The surface this nanobody covers on DNA protection during starvation protein is made of neighboring helices and an adjoining loop, with nonpolar side chains lying beside acidic ones. All structures and binding outcomes here are computed, and none has been checked by experiment.

Target sequence: MVRKSREIVDLDVDELIDDLNKALADEWLAFYQYWVGAKVIEGPMRVIVEPELKEHAEEELEHAEKLADRISQLGGDPLLEPSKWFEETNCGYSAPEDSHVRPILEQNIEGERCAIDTYKELIDKVKGKDEVTRALLLDILKDELEHEEELADFKDDMNMMGYTHGNK

Starting nanobody: QVQLQESGGGLVQPGGSLRLSCAASGSNDIFDLMGWYRQAPGKQRELVAAITFTGRTAYADSVKGRFTISRDNAKNTVYLQMNSLKPEDTAVYYCTAYTEEIDREYWGQGTQVTVSS

Backbone model:
Amino acid sequence: MVRKSREIVDLDVDELIDDLNKALADEWLAFYQYWVGAKVIEGPMRVIVEPELKEHAEEELEHAEKLADRISQLGGDPLLEPSKWFEETNCGYSAPEDSHVRPILEQNIEGERCAIDTYKELIDKVKGKDEVTRALLLDILKDELEHEEELADFKDDMNMMGYTHGNK
Amino acid sequence: QVQLQESGGGLVQPGGSLRLSCAASGSNDIFDLMGWYRQAPGKQRELVAAITFTGRTAYADSVKGRFTISRDNAKNTVYLQMNSLKPEDTAVYYCTAYTEEIDREYWGQGTQVTVSS
């Protein structure tokens, strides 16, 4: 039985489900990148940055839940295998091999900037065609903009501290 | 050369309040991060609160809503207002200061806080 949720979408619903699953992959990898970054971050500044990384990780998991619920409502399956996250991601994954606060901030800022671009493109694609998905994506985009701003503000604070010492 | 001197510790009843102060001497530079750690007998030293020179704060979950960290950059001094004290807050409290430019962390000698009936 075709559900009404699919009938009122003025897009190819299977293509939309694929796009949402790519965003879901992005969110799971962003969750893990923040989560593991919080586990390995080193130095005295970690007492300030680690809680932010944990909070961002929790919010990325909330985004994944929202995306998965919408995919299911549209009659699709969220990606069933974690290995598919690496195949489907728009933004990739950056391991925190350098555990210093600055490299960790920079790789998460890059991730947020990619997420912002990705959500903006998808929002434009669904505008006027699936406003329920658009509202969901706008809520997520607002969070990603806050994430990027918070990380950028901390990087700016570090630049005021003169954190160019030590070959960074 | 840089020295941190804590003050304001003491004995207080449960539910009471104390205000810790820590003054830095031997440097005119503003520290990038100042904070408080504590260590109870037989336990590991743990973060209590920290504050950057721009006013960003972090708190241990166990003290959120009860403790407030603040600083006076002109005096190179950090404060910890401790309200609604509990017996489990009993510990030696250590002041810390950190400067990113030379990657140096300084520690005070500690001040005893005892919360007991």

Numbering runs sequentially along each chain, without an antibody scheme. Residues belong to the binder unless identified as the target's.

Glu100 in CDR3 only grazes target Met158 and Met161. If E100F were the only difference from the starting design, would predicted binding remain the same?

Yes, roughly, so the start remains the running best. Phe100 lies against target Met45, Met161 and Tyr163, but Tyr98 loses target Met45, so the ring may simply trade one contact for another.

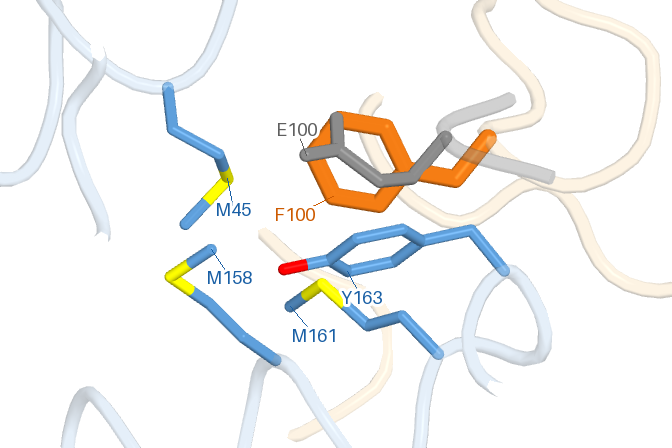
E100F, with the old side chain gray, the new one orange, and target Met45, Met158, Met161 and Tyr163 blue. Only one of the repeated predictions is pictured each time, with dashes for its possible hydrogen bonds; the discussion ignores those that don't recur across predictions.

Tyr98 in CDR3 rests on target Pro44 and Met45. With Y98I, is the binder expected to become less sticky?

Yes, it is modelled as less sticky, and Tyr98 stays. Isoleucine reaches only target Pro44, which Leu33 no longer touches. The shorter, branched side chain probably cannot span the patch as the ring does.

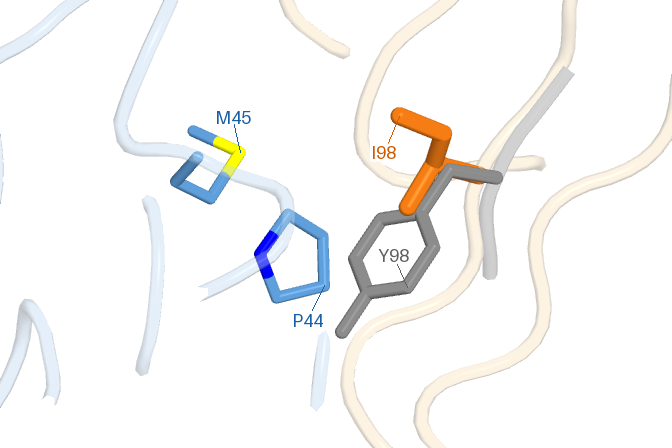
Y98I beside target Pro44 and Met45.

In CDR2, Thr54 touches and hydrogen-bonds to target Asp157, while Ala58 meets target Ile48. Is predicted binding worse or better with T54S/A58L?

Far worse, and both mutations are dropped. No reliable bound arrangement emerges, so contacts cannot explain the result or assign it to either mutation.

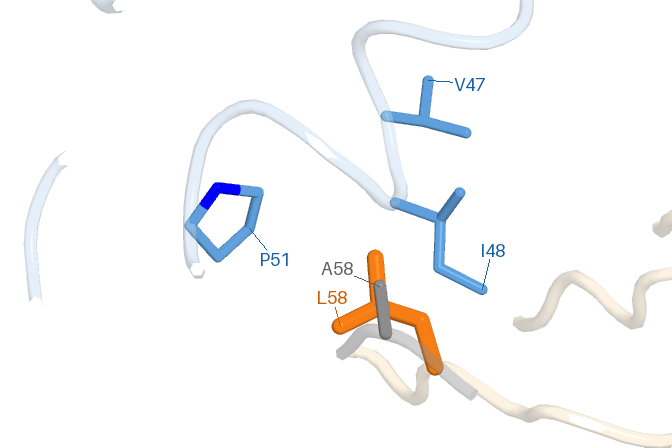
A58L near target Val47, Ile48 and Pro51.

Asp29 in CDR1 has no consistent partner, and Glu100 brushes target Met158 and Met161. Does D29I/E100L make the binder stick better in the prediction?

Yes, and the pair enters the running best. Leu100 settles against target Met45 and Met158, while Ile29 finds no lasting contact. Arg56 gains target Ile48, and Phe53 loses target Met160. Leucine plausibly suits the greasy methionines, though this trial cannot divide the credit.

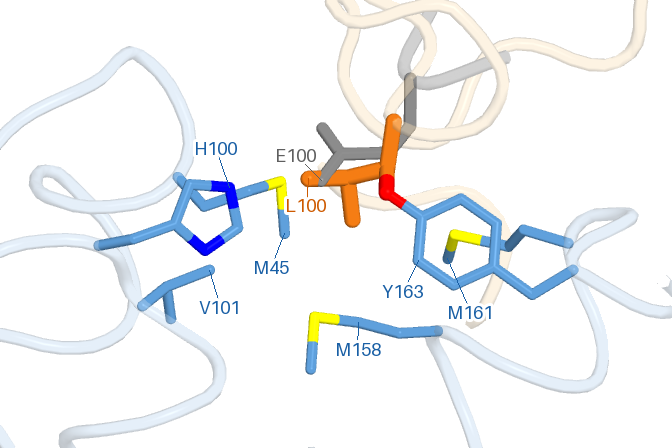
E100L among target Met45, Met158, Met161 and Tyr163.

Leu33 in CDR1 touches target Pro44, Met45 and Ile48, and Glu105 in CDR3 touches the same proline. If L33M/E105L were the only change, would modelled binding hold steady?

No, it would fall sharply, so neither is kept. Met33 exchanges target Ile48 for Val47, while Leu105 stays on the proline. Losing the isoleucine contact may matter, but either mutation could be responsible.

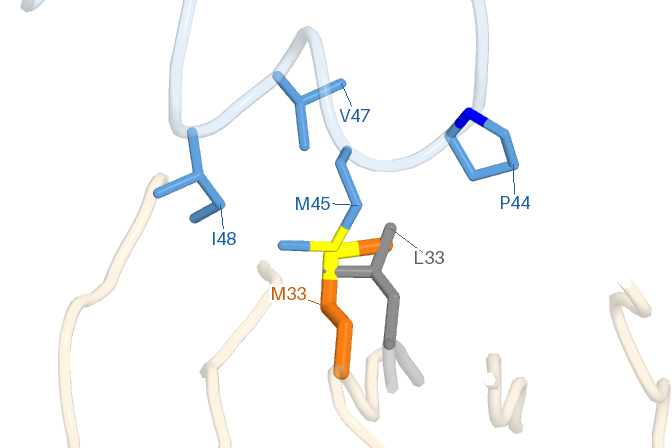
L33M with target Pro44, Met45, Val47 and Ile48.

Asn28 in CDR1 makes no stable contact with the target. Does N28D leave the binder less sticky in the model?

No, about equally sticky, and Asn28 stays. Asp28 forms a salt bridge with target Lys168, but that residue ends the chain and may be too mobile and solvated to contribute much.

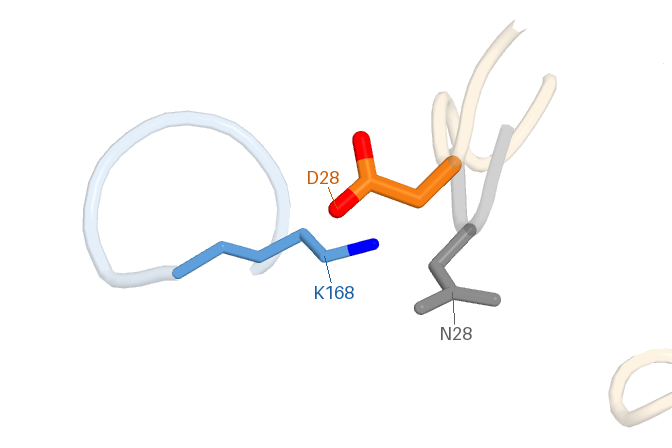
N28D and target Lys168.

In CDR2, Phe53 leans on target Met161, while Arg56 contacts target Ile48 and Phe154 and pairs with target Asp157. Is computed binding worse or better with F53L/R56K?

Worse, so the running best stands. Leu53 has no steady partner, and Lys56 keeps only target Phe154, losing the salt bridge despite its positive charge. The smaller side chains seem to cover too little surface, though their effects are entangled here.

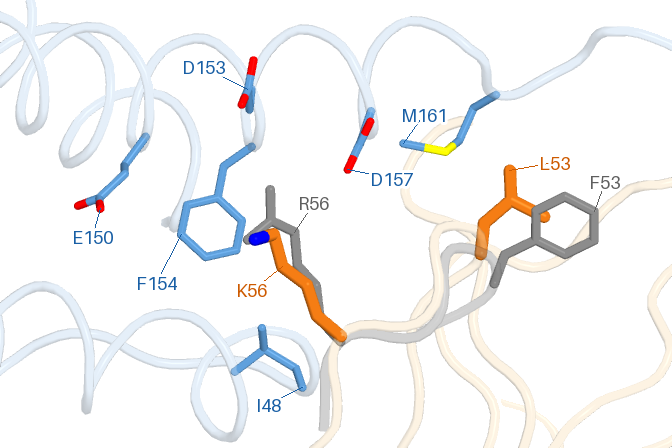
F53L/R56K with target Ile48, Asp153, Phe154, Asp157 and Met161.

Leu100 sits against target Met45 and Met158. Does the reversion L100E make the binder stick better?

No, predicted binding worsens, and Leu100 is retained. Glu100 gains a salt bridge with target Arg102 but gives up the methionine packing. This isolates a benefit from leucine. Since phenylalanine brought no gain earlier, shape probably matters along with hydrophobicity.

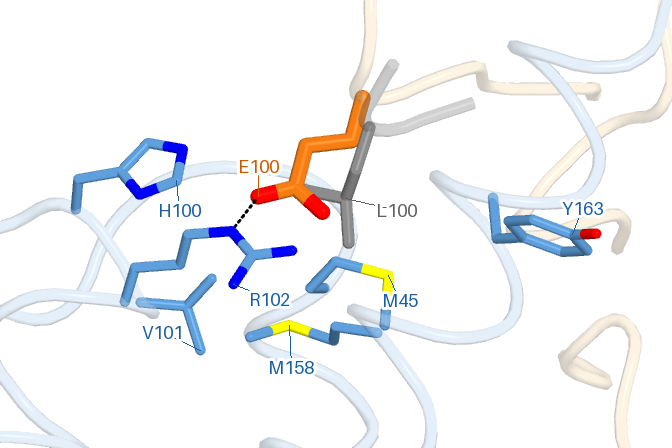
L100E among target Met45, Arg102 and Met158.

Phe53 rests on target Met161. If F53L alone separated a design from the running best, would predicted binding remain the same?

No, it would decrease, and Phe53 stays. Leu53 scarcely reaches that methionine, while Arg56 leaves target Ile48 and forms a salt bridge with target Asp153. Lost packing is a likely cause, and may also account for some of the F53L/R56K result.

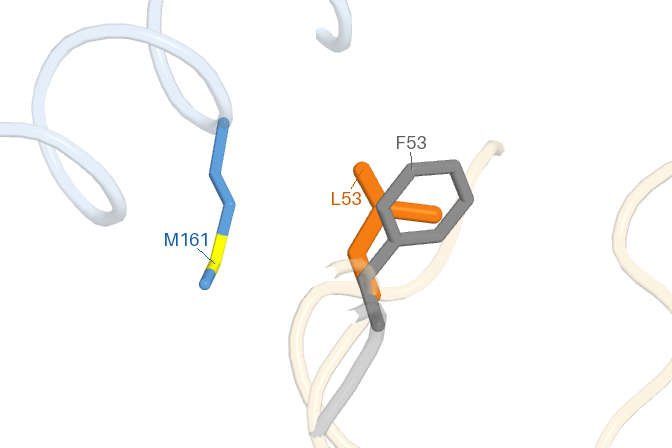
F53L beside target Met161.

Asp32 in CDR1 lies against target Met161. With D32N, is the binder predicted to become less sticky?

No, it is modelled as stickier, and D32N joins the running best. Asn32 hydrogen-bonds to the backbone of target Asp157 and Met160. Its amide can donate hydrogen bonds to carbonyls, as charged aspartate cannot, which probably explains the gain.

The neighbors shift too. Ile30 meets target Met160 and Met161, and Thr52 hydrogen-bonds to target Asp157. Phe53 leaves target Met161, and Arg56 loses both target Ile48 and its salt bridge to target Asp157.

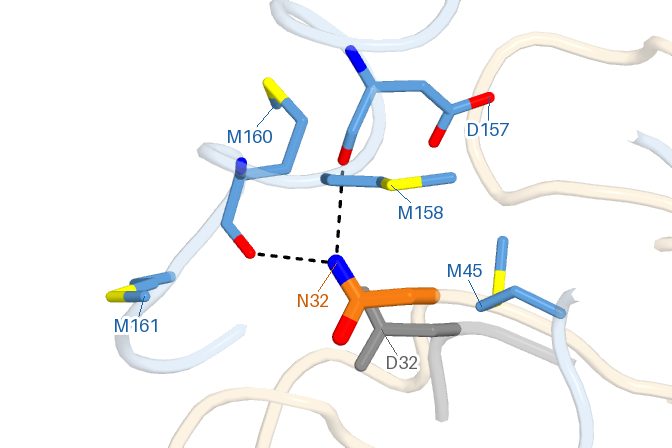
D32N with target Asp157, Met160 and Met161.

Glu105 touches target Pro44. Is expected binding worse or better with E105G?

Worse, so Glu105 remains. Glycine makes no lasting contact, and Leu33 also loses the proline, although Asn32 gains target Met45 and the Phe53 backbone bonds to target Asp157. A side chain here may help enclose the proline, and glycine may also loosen CDR3.

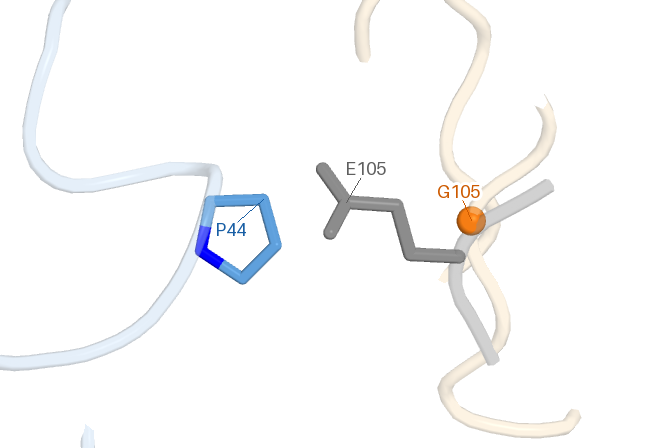
E105G next to target Pro44.

Phe53 now lies on target Met160. Does F53I make the binder stick better?

No, predicted binding stays roughly where it was, and the mutation is not adopted. Ile53 keeps that contact. Asn76 reaches target Thr164 and Asp103 bonds to target His100, while Ile30 loses target Met160 and Met161 and Glu101 loses its bond to target Gly162. These shifts may cancel, and a ring at 53 appears dispensable in this setting.

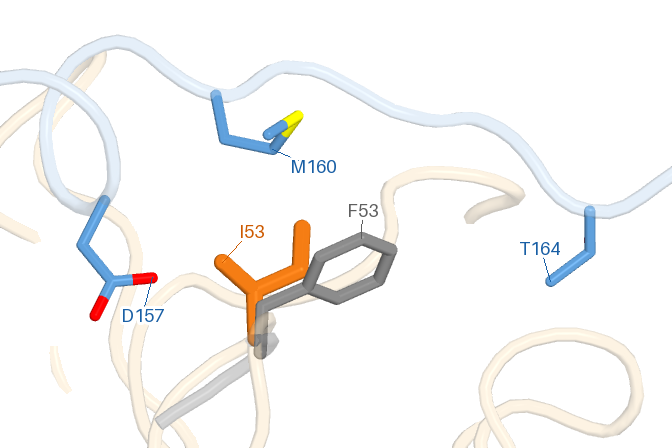
F53I near target Asp157, Met160 and Thr164.

Arg56 now forms a salt bridge with target Asp153 and touches target Phe154. If R56F were the only change, would computed binding stay the same?

No, it would increase, and R56F is carried forward. Phe56 lies across target Asp153, Phe154 and Asp157, although Asn32 loses its bond to target Asp157 and Glu101 leaves target Met161. Broad packing against this helix seems to be worth more than the charge pair.

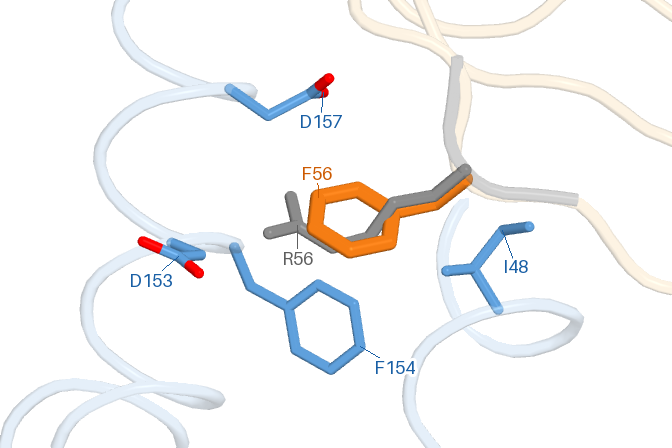
R56F with target Ile48, Asp153, Phe154 and Asp157.

Asn32 bonds to the backbone of target Met160, and Phe56 covers target Asp153, Phe154 and Asp157. Does N32L/F56L make the modelled binder less sticky?

Yes, far less, and both are discarded. Leu32 touches target Met45, Asp157 and Met161, but its side chain cannot hydrogen-bond, and Leu56 misses target Asp157. Phe53 and Ala58 gain contacts, yet Ile29 loses target Tyr163, and Ile30 loses target Met160 and its backbone bond to target Gly162. CDR1 may be slipping off the target loop, though neither mutation is tested alone.

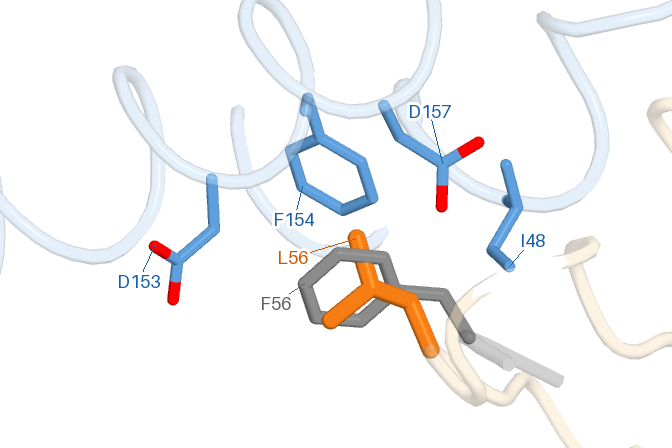
F56L with target Ile48, Asp153, Phe154 and Asp157.

Thr54 touches target Asp157 and hydrogen-bonds to it through both backbone and side chain. Is predicted binding worse or better with T54K?

Neither; it is about unchanged, and Thr54 stays. Lys54 keeps the backbone bond and the packing and adds target Met160. Ile30 gains target Thr164, while Thr52 loses its packing against target Asp157. The new contacts perhaps offset the missing hydroxyl.

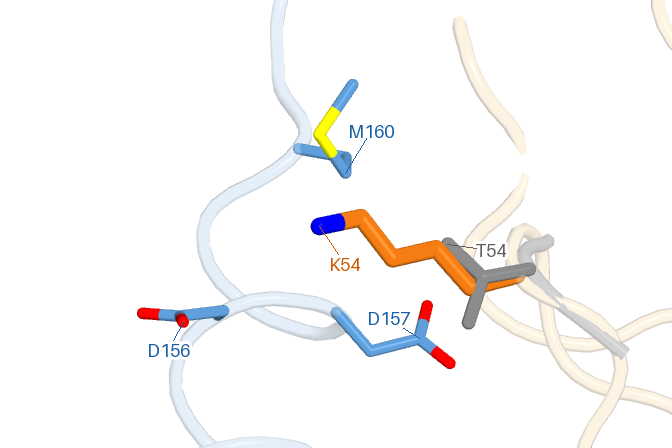
T54K near target Asp156, Asp157 and Met160.

The best design overall carries D29I/D32N/R56F/E100L. Its interface is confidently modelled, and it is predicted to bind far better than the start.

Final sequence: QVQLQESGGGLVQPGGSLRLSCAASGSNIIFNLMGWYRQAPGKQRELVAAITFTGFTAYADSVKGRFTISRDNAKNTVYLQMNSLKPEDTAVYYCTAYTLEIDREYWGQGTQVTVSS

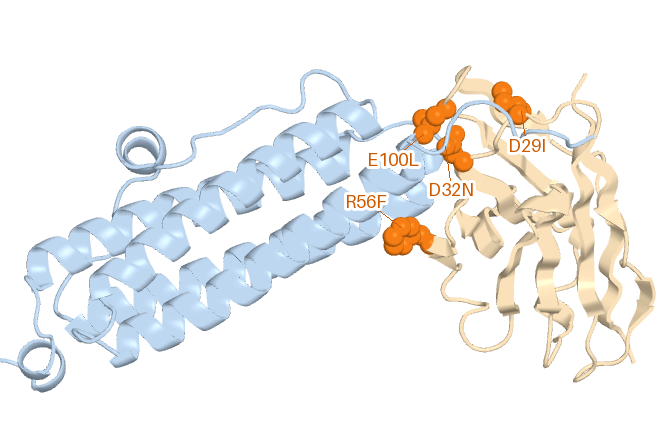
The final complex, with the target pale blue, the binder pale orange, and the side chains changed by D29I/D32N/R56F/E100L as orange spheres.

The predictions favor close nonpolar packing around target Pro44, Met45, Val47 and Ile48, supplied by Leu33, Leu47 and Tyr98, with Glu105 flanking the proline. They prefer leucine at 100 against target Met45 and Met158, and an aromatic ring at 56 over target Phe154 and its acidic neighbors. Polar groups suit places with a hydrogen-bond partner: Asn32 on the backbone of target Met160, and Thr52 and Thr54 on target Asp157. Binder residues 28 to 30 follow the target loop, and position 53 accepts phenylalanine or isoleucine against target Met160.

The predictions argue against isoleucine at 98, glycine at 105 and, where it was tried, leucine at 53, and strongly against the pairs T54S/A58L, L33M/E105L and N32L/F56L. They give little reason to chase salt bridges, since the one at 28 adds nothing evident and those at 56 and 100 are outdone by well-fitted nonpolar side chains.